Designing a minibinder for a Chitinophagaceae DUF4783 domain-containing protein

Target sequence: MKKLYKKILFTILCVFSMSVAVQAQEPLQEVVQYIRGGNVAGMAKYFDKSVGININNNQATYSASQAEIILKDFFTKNVVKDFNVAQSGNRENNAQWAIGDLTTSTGNYQLYVKISMINSKFLIKDFRFEKIDKKPTQ

Starting binder: MEEKIIEIEEDGILAIIPITTYKGYTYFFILLKDKDGNFYFYRFVLTPSGKLKQLLKMSLPKDMDIEEKDMKKARFNLRKIFLKRIKND

Predicted starting complex, target first:
């Protein structure tokens, strides 16, 4: 009985460690969930010290704290209803990106987000929001 | 009054990503690299009459890391989409 109990306890520890490692390996999916929830405070923990933000062709580079303010203001004015990822990519040097449809209270945006590995951390580097024009048939 | 008809070189297309088809309207994205090395993410609709309309053009960062394997996948996706459409017509 004691040998079996030690094996079970060891197995639980291995599963726990693997689960933590797996969760740490999916930063893009976590950022996507923060975007879908409009949770800027949550994603701000992953901001690089310098974040590019482009809103409707207005490009600027901000500090992490300024980027949080800019994005909070944007999502206050454009309340997120959904974010549907159309494409994502992953490069061997640990660049991850997603682009998709952001549905908001004021209309739809095409959203691009980029995450890069910097000093062994995945950090958000760039956001791009482009308002989608109304369809010609609508 | 910008260009309505976009001449897209097949070699510059990195991916074609279908979104949906509704009542004969086909919505999709094109990820493209132009001759100057700039990256764009376009949104298009193909109408039932066969007209291609640009809905959006989004500029992407110049430091966007796309490997040659992504370019080969993009060409495969383009041919797969067009071949599928021809067979269904």
């Amino acid at each position: 009985m004691k040998k079996l109990y030690k094996k079970i306890l060891f197995t639980i520890l291995c599963v726990f460690s693997m689960s933590v490692a797996v969760q740490a390996q999916e930063p893009l999916q976590e950022v996507v969930q923060y975007i879908r929830g409009g949770n800027v405070a949550g994603m701000a923990k992953y901001f690089d010290k310098s974040v590019g933000i482009n809103i409707n062709n207005n490009q600027a580079t901000y500090s992490a704290s300024q980027a949080e303010i800019i994005l909070k203001d944007f999502f206050t004015k454009n309340v997120v209803k959904d974010f549907n990822v159309a494409q994502s990519g992953n490069r061997e040097n640990n660049a991850q990106w997603a682009i998709g449809d952001l549905t908001t209270s004021t209309g739809n945006y095409q959203l691009y987000v980029k995450i890069s590995m910097i000093n062994s951390k995945f950090l958000i580097k760039d956001f791009r929001f482009e308002k989608i024009d109304k369809k010609p048939t609508q | 009054m910008e260009e309505k008809i976009i001449e897209i070189e097949e070699d510059g297309i990195l991916a074609i990503i279908p979104i949906t088809t509704y009542k004969g309207y086909t919505y999709f994205f094109i990820l493209l690299k132009d001759k100057d090395g700039n990256f764009y993410f376009y949104r298009f609709v193909l109408t039932p009459s066969g007209k291609l309309k640009q809905l959006l053009k989004m500029s992407l960062p110049k430091d966007m890391d796309i490997e040659e394997k992504d370019m080969k996948k993009a060409r495969f996706n383009l041919r797969k989409i067009f071949l599928k459409r021809i067979k269904n017509d």

Every structure and every effect on binding described here is a computer prediction, not a measurement.

We begin with P61Y, in a binder loop. The starting design is our reference, and the model cannot place it reliably on the target, so P61 has no known partners. The mutant ranks worse. Its placement is just as uncertain, leaving no contacts to explain why.

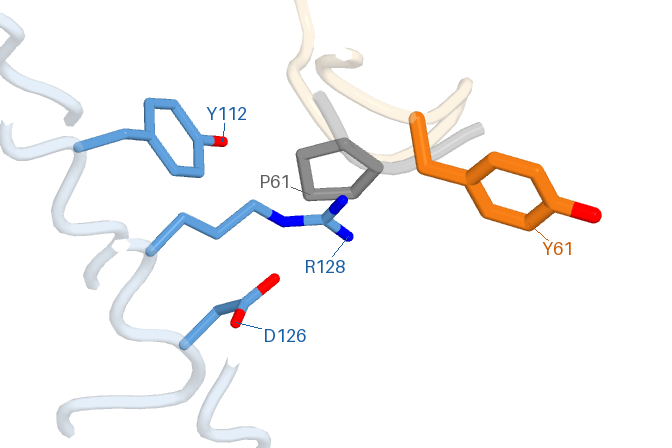
P61Y near target Y112, D126 and R128, with the old side chain in gray, the new one in orange and target residues in blue. Throughout, dashed lines are the polar contacts of just the one model drawn; the text follows the consensus of the predictions, so the two can differ.

Next comes L56K, in the binder's fifth strand, again with no contacts to go on. Computed binding goes down. There is still no dependable pose, though lysine may be a poor substitute at a site that suits a hydrophobic side chain.

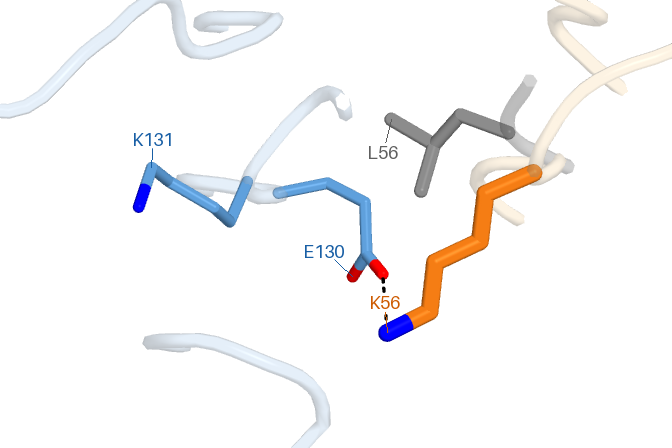
L56K near target E130 and K131, with the old binder laid onto the new pose.

R43I removes a charge from the fourth strand, where the arginine's partners are also unknown. The mutation is predicted to be harmless but no help. The complex remains unresolved, and we keep the starting design.

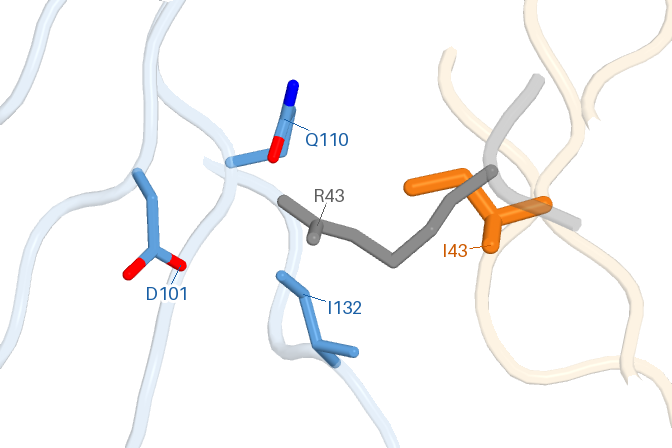
R43I near target D101, Q110 and I132.

T20V swaps a hydroxyl for a methyl in the second strand of this still unplaced binder. The mutant is far more likely to bind, by the model, and becomes the reference. We now have a credible pose, yet V20 makes no lasting contact with the target. Perhaps valine steadies the binder's own sheet, helping indirectly.

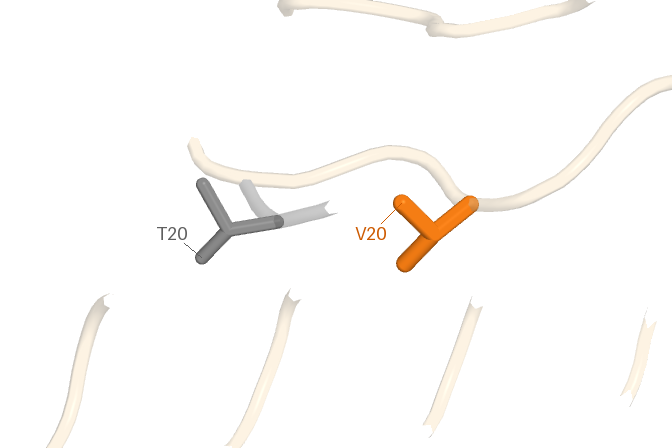
T20V, with the old binder laid onto the new pose and no target residue close enough to draw.

K69E+K87E reverses two charges on the binder's helix, where neither lysine holds on to the target. The pair outperforms the reference in silico, and we carry both forward. The glutamates find no partners either. A more negative binder may suit a target face with many lysines and arginines, but we cannot divide the credit.

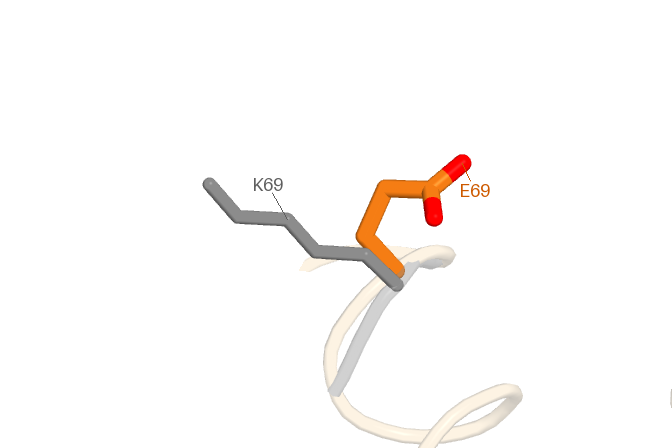
K69E, with no target residue close enough to draw.

Now take D65W+D70L. The binder's loop residue D65 lies against target R91 and forms a salt bridge with it, while helix residue D70 has a backbone hydrogen bond to target Q87. This mutant ranks worse. The pose shifts: W65 meets target N90 and R91 and makes a backbone hydrogen bond to W97, and L70 rests on target Q87 and W97. The added packing apparently fails to repay the lost salt bridge and the contacts lost at target D133 and P136.

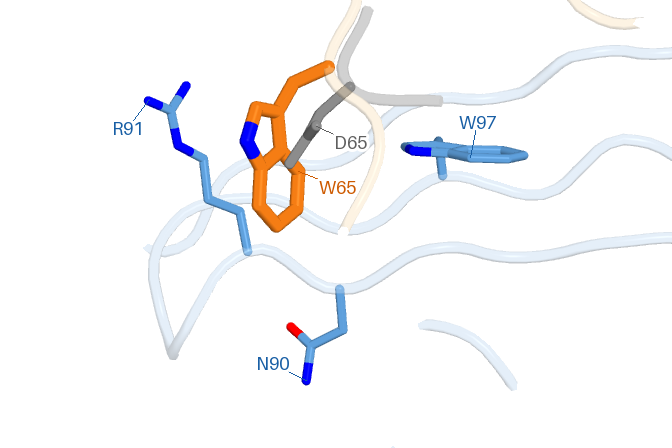
D65W with target N90, R91 and W97.

In I5L+Y27L, the first-strand isoleucine has no regular target partner, while the third-strand tyrosine leans on target K135. Computed binding drops sharply. Neither leucine engages the target, and contacts around its tail rearrange. Losing an aromatic ring against the lysine's long chain is a plausible cause, although I5L could also disturb the fold.

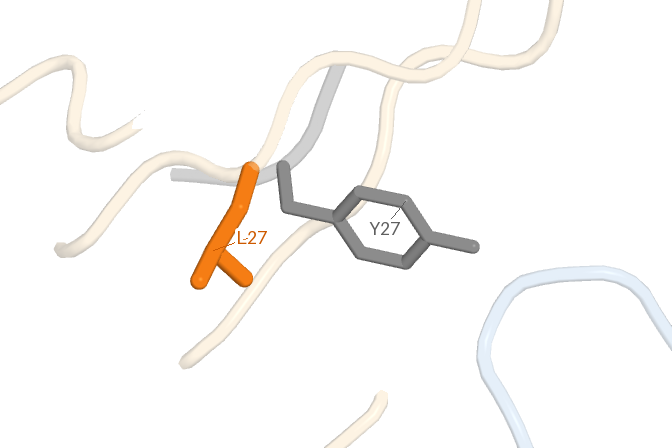
Y27L, with the old binder laid onto the new pose and no target residue close enough to draw.

K51E reverses a fifth-strand charge that has no stable contact with the target. It is predicted to be very harmful. E51 makes no contact either, but binder Y25 loses its hydrogen bond to the backbone of target P136, and binder L55 leaves target D133. The effect looks indirect, and extra negative charge evidently does not help everywhere.

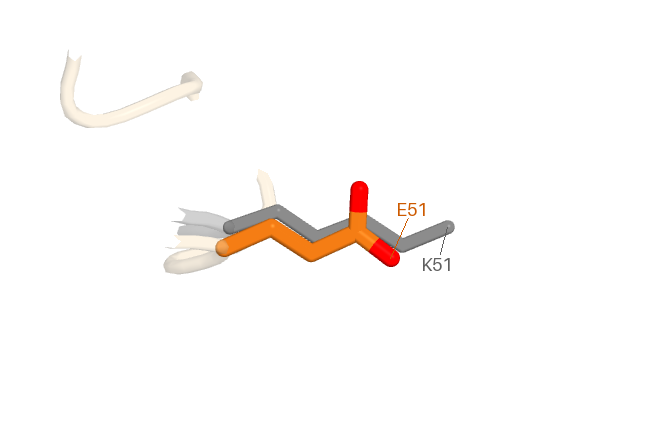
K51E, with no target residue close enough to draw.

Y27K+D65Q changes the tyrosine on target K135 and the aspartate paired with target R91. The mutant is much less likely to bind, by the model, which can no longer settle on a pose. Lysine could repel K135 and glutamine cannot form the salt bridge, so either mutation might be responsible.

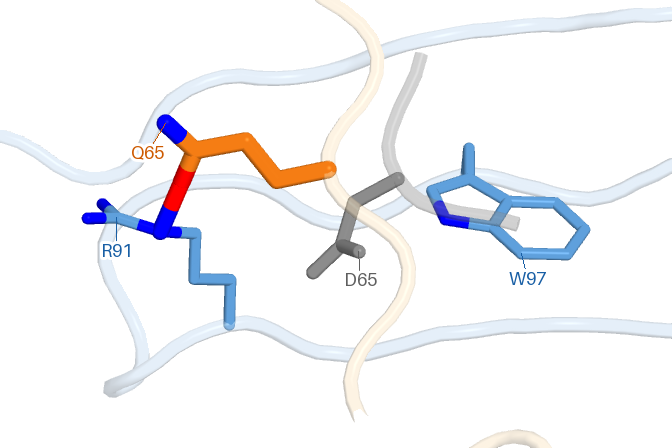
D65Q with target R91 and W97.

T26I+L46W alters the third and fourth strands, at two residues with no persistent target contacts. It ranks far worse. The binder loses its defined placement, possibly because the larger side chains strain its fold.

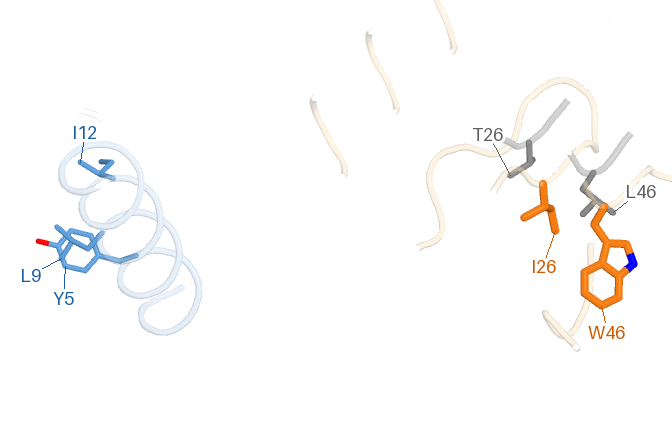
L46W and T26I, with target Y5, L9 and I12.

What about T26I alone, replacing that same noncontacting threonine? It underperforms in silico, though less severely than the pair. The pose survives and I26 stays off the target, so contacts do not explain the cost. The comparison suggests that L46W did additional damage.

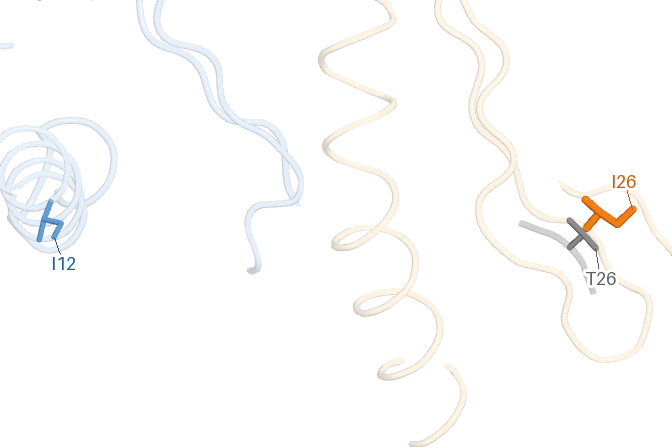
T26I with target I12.

We turn to F41M+K84E. Binder F41, in the fourth strand, sits on target I99 and Q110, and binder K84, in the helix, forms a salt bridge with target D82. Computed binding falls steeply. No reliable pose remains. Methionine gives up a flat, rigid ring and glutamate turns an attraction into a likely repulsion, and either could matter.

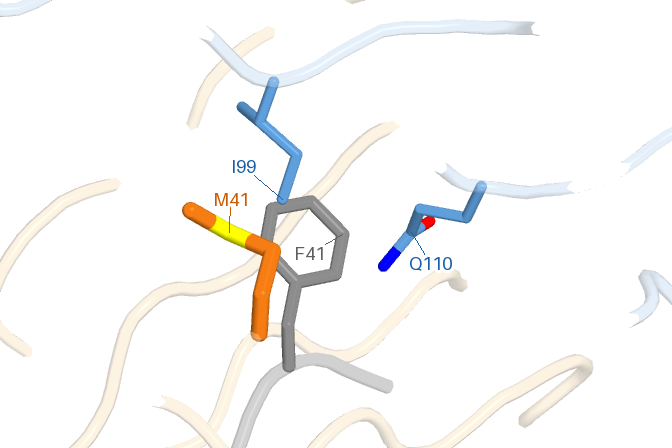
F41M with target I99 and Q110.

P18L+L78E replaces a second-strand proline that stays clear of the target and a helix leucine that touches target A86. The mutant ranks better and is our new reference. L18 makes no contact, and E78 lies near target D101, a like charge. The pose shifts, bringing binder V45 onto target K135, L60 onto I99 and I66 onto Y112, while binder R43 loses its bonds to target D101 and Q110. Removing proline may regularize the strand and glutamate may help reseat the helix, but this pair cannot separate the two.

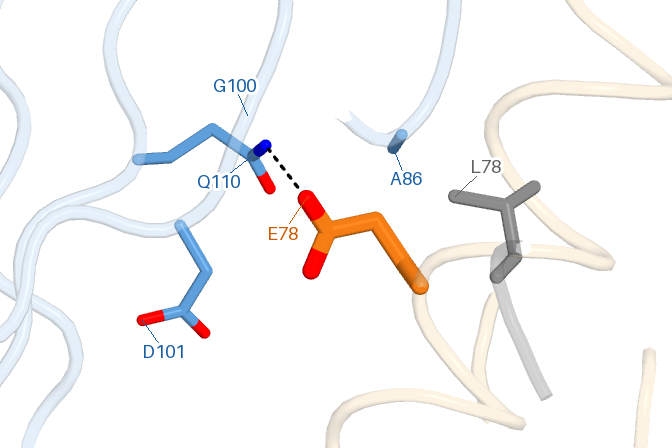
L78E with target A86, G100, D101 and Q110.

Consider Y25L+D70T. Binder Y25, in the third strand, lies along target K135 and hydrogen bonds to the backbone of P136 and T137, while binder D70 touches target W97. The combination is predicted to be strongly harmful. L25 still reaches K135, and T70 contacts target Q87 and W97, but the pose moves and binder I66 leaves target Y112. Leucine cannot supply the tyrosine's hydrogen bonds, a likely cost, though D70T may contribute.

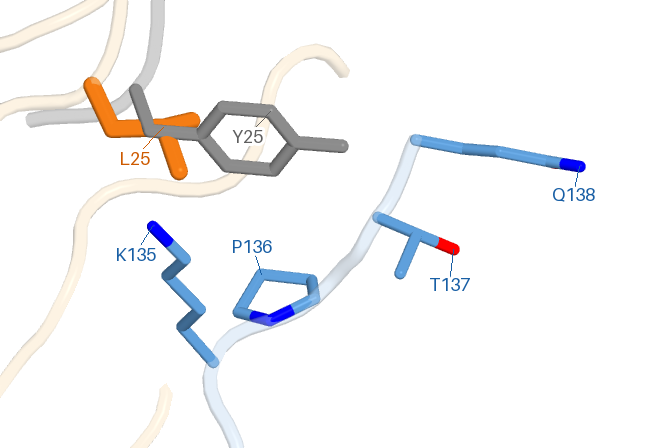
Y25L with target K135, P136, T137 and Q138.

V45K changes the fourth-strand valine that nestles against target K135. This mutant badly underperforms in silico. K45 only grazes that lysine, and binder Y25 and T47 lose contacts with target K135 and P136. A positive charge beside another probably pushes the target's tail away.

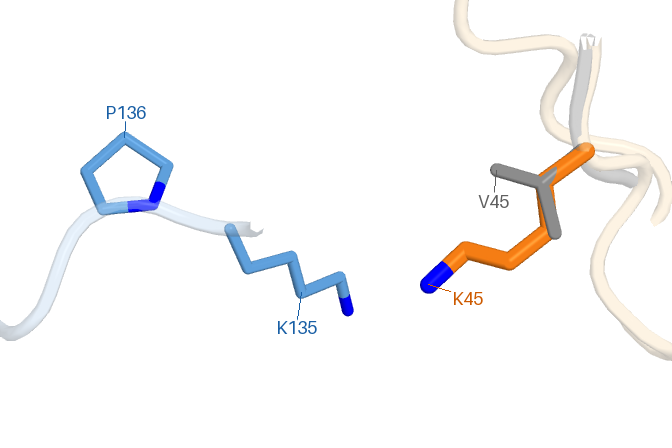
V45K with target K135 and P136.

M58F replaces a fifth-strand methionine that rests on target Q110, R128 and E130. Computed binding goes up, and the mutant becomes the reference. F58 keeps those partners and adds target I99 and Y112. The ring seems to cover this patch of sheet well enough to outweigh contacts lost by binder S59, L60 and P61.

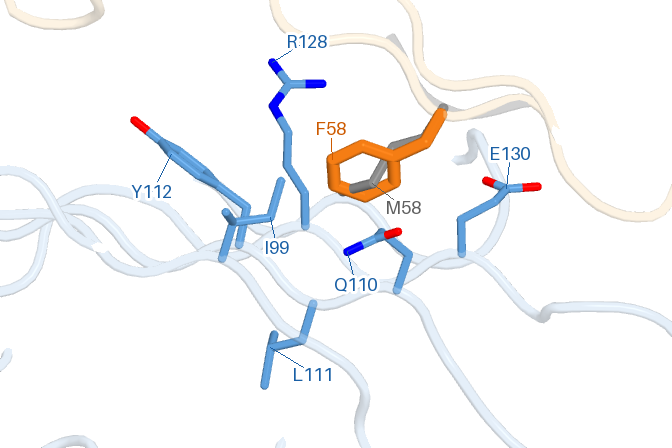
M58F with target I99, Q110, L111, Y112, R128 and E130.

E78L restores the helix's original leucine. The glutamate it replaces touches target A86 and hydrogen bonds to target Q110, while still lying near D101. The mutant is far less likely to bind, by the model. Its pose is no longer dependable. This isolates position 78 and suggests that, in this background, the hydrogen bond is worth more than the nearby like charge costs.

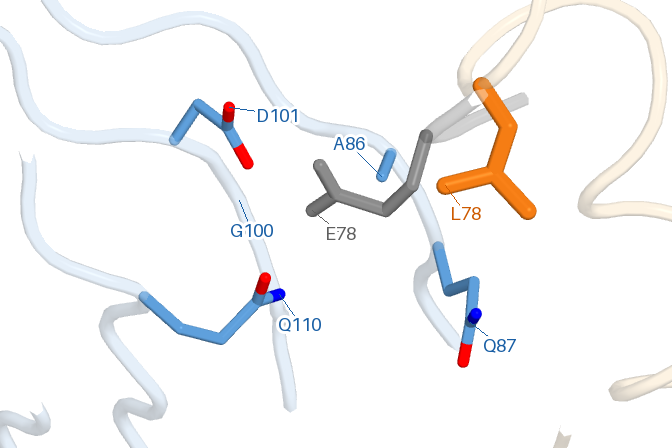
E78L with target A86, Q87, G100, D101 and Q110.

The best design is therefore P18L+T20V+M58F+K69E+L78E+K87E. It ranks far better than the start, and its predicted interface is confident.

Final binder: MEEKIIEIEEDGILAIILIVTYKGYTYFFILLKDKDGNFYFYRFVLTPSGKLKQLLKFSLPKDMDIEEEDMKKARFNERKIFLKRIEND

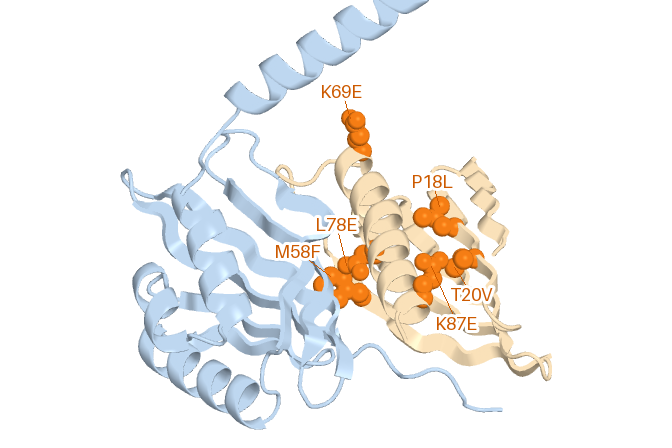
The final complex, with the target in pale blue, the binder in pale orange and side chains that differ from the start as orange spheres.

So what does this target want? On its sheet, the predictions favor an aromatic ring at binder position 58, covering target I99, Q110 and Y112, with binder F41 alongside. They favor a polar partner for target Q110, supplied by binder E78. At the target's tail, K135 to Q138, they favor an uncharged valine at binder position 45 and, on evidence from paired mutations only, tyrosines at 25 and 27.

The modelled interface also has binder I66, D70 and M71 around target W97, and a backbone hydrogen bond from binder L55 to target D133. Salt bridges join binder D63 and D65 to target K114, binder E67 to target R91, and binder R85 to target D101, though none is tested alone.

Away from the interface, the predictions favor valine at binder position 20 and keeping T26, L46 and K51. They argue against a positive charge beside target K135, leucine at binder position 78, and trading the loop and helix aspartates at 65 and 70 together for hydrophobic bulk.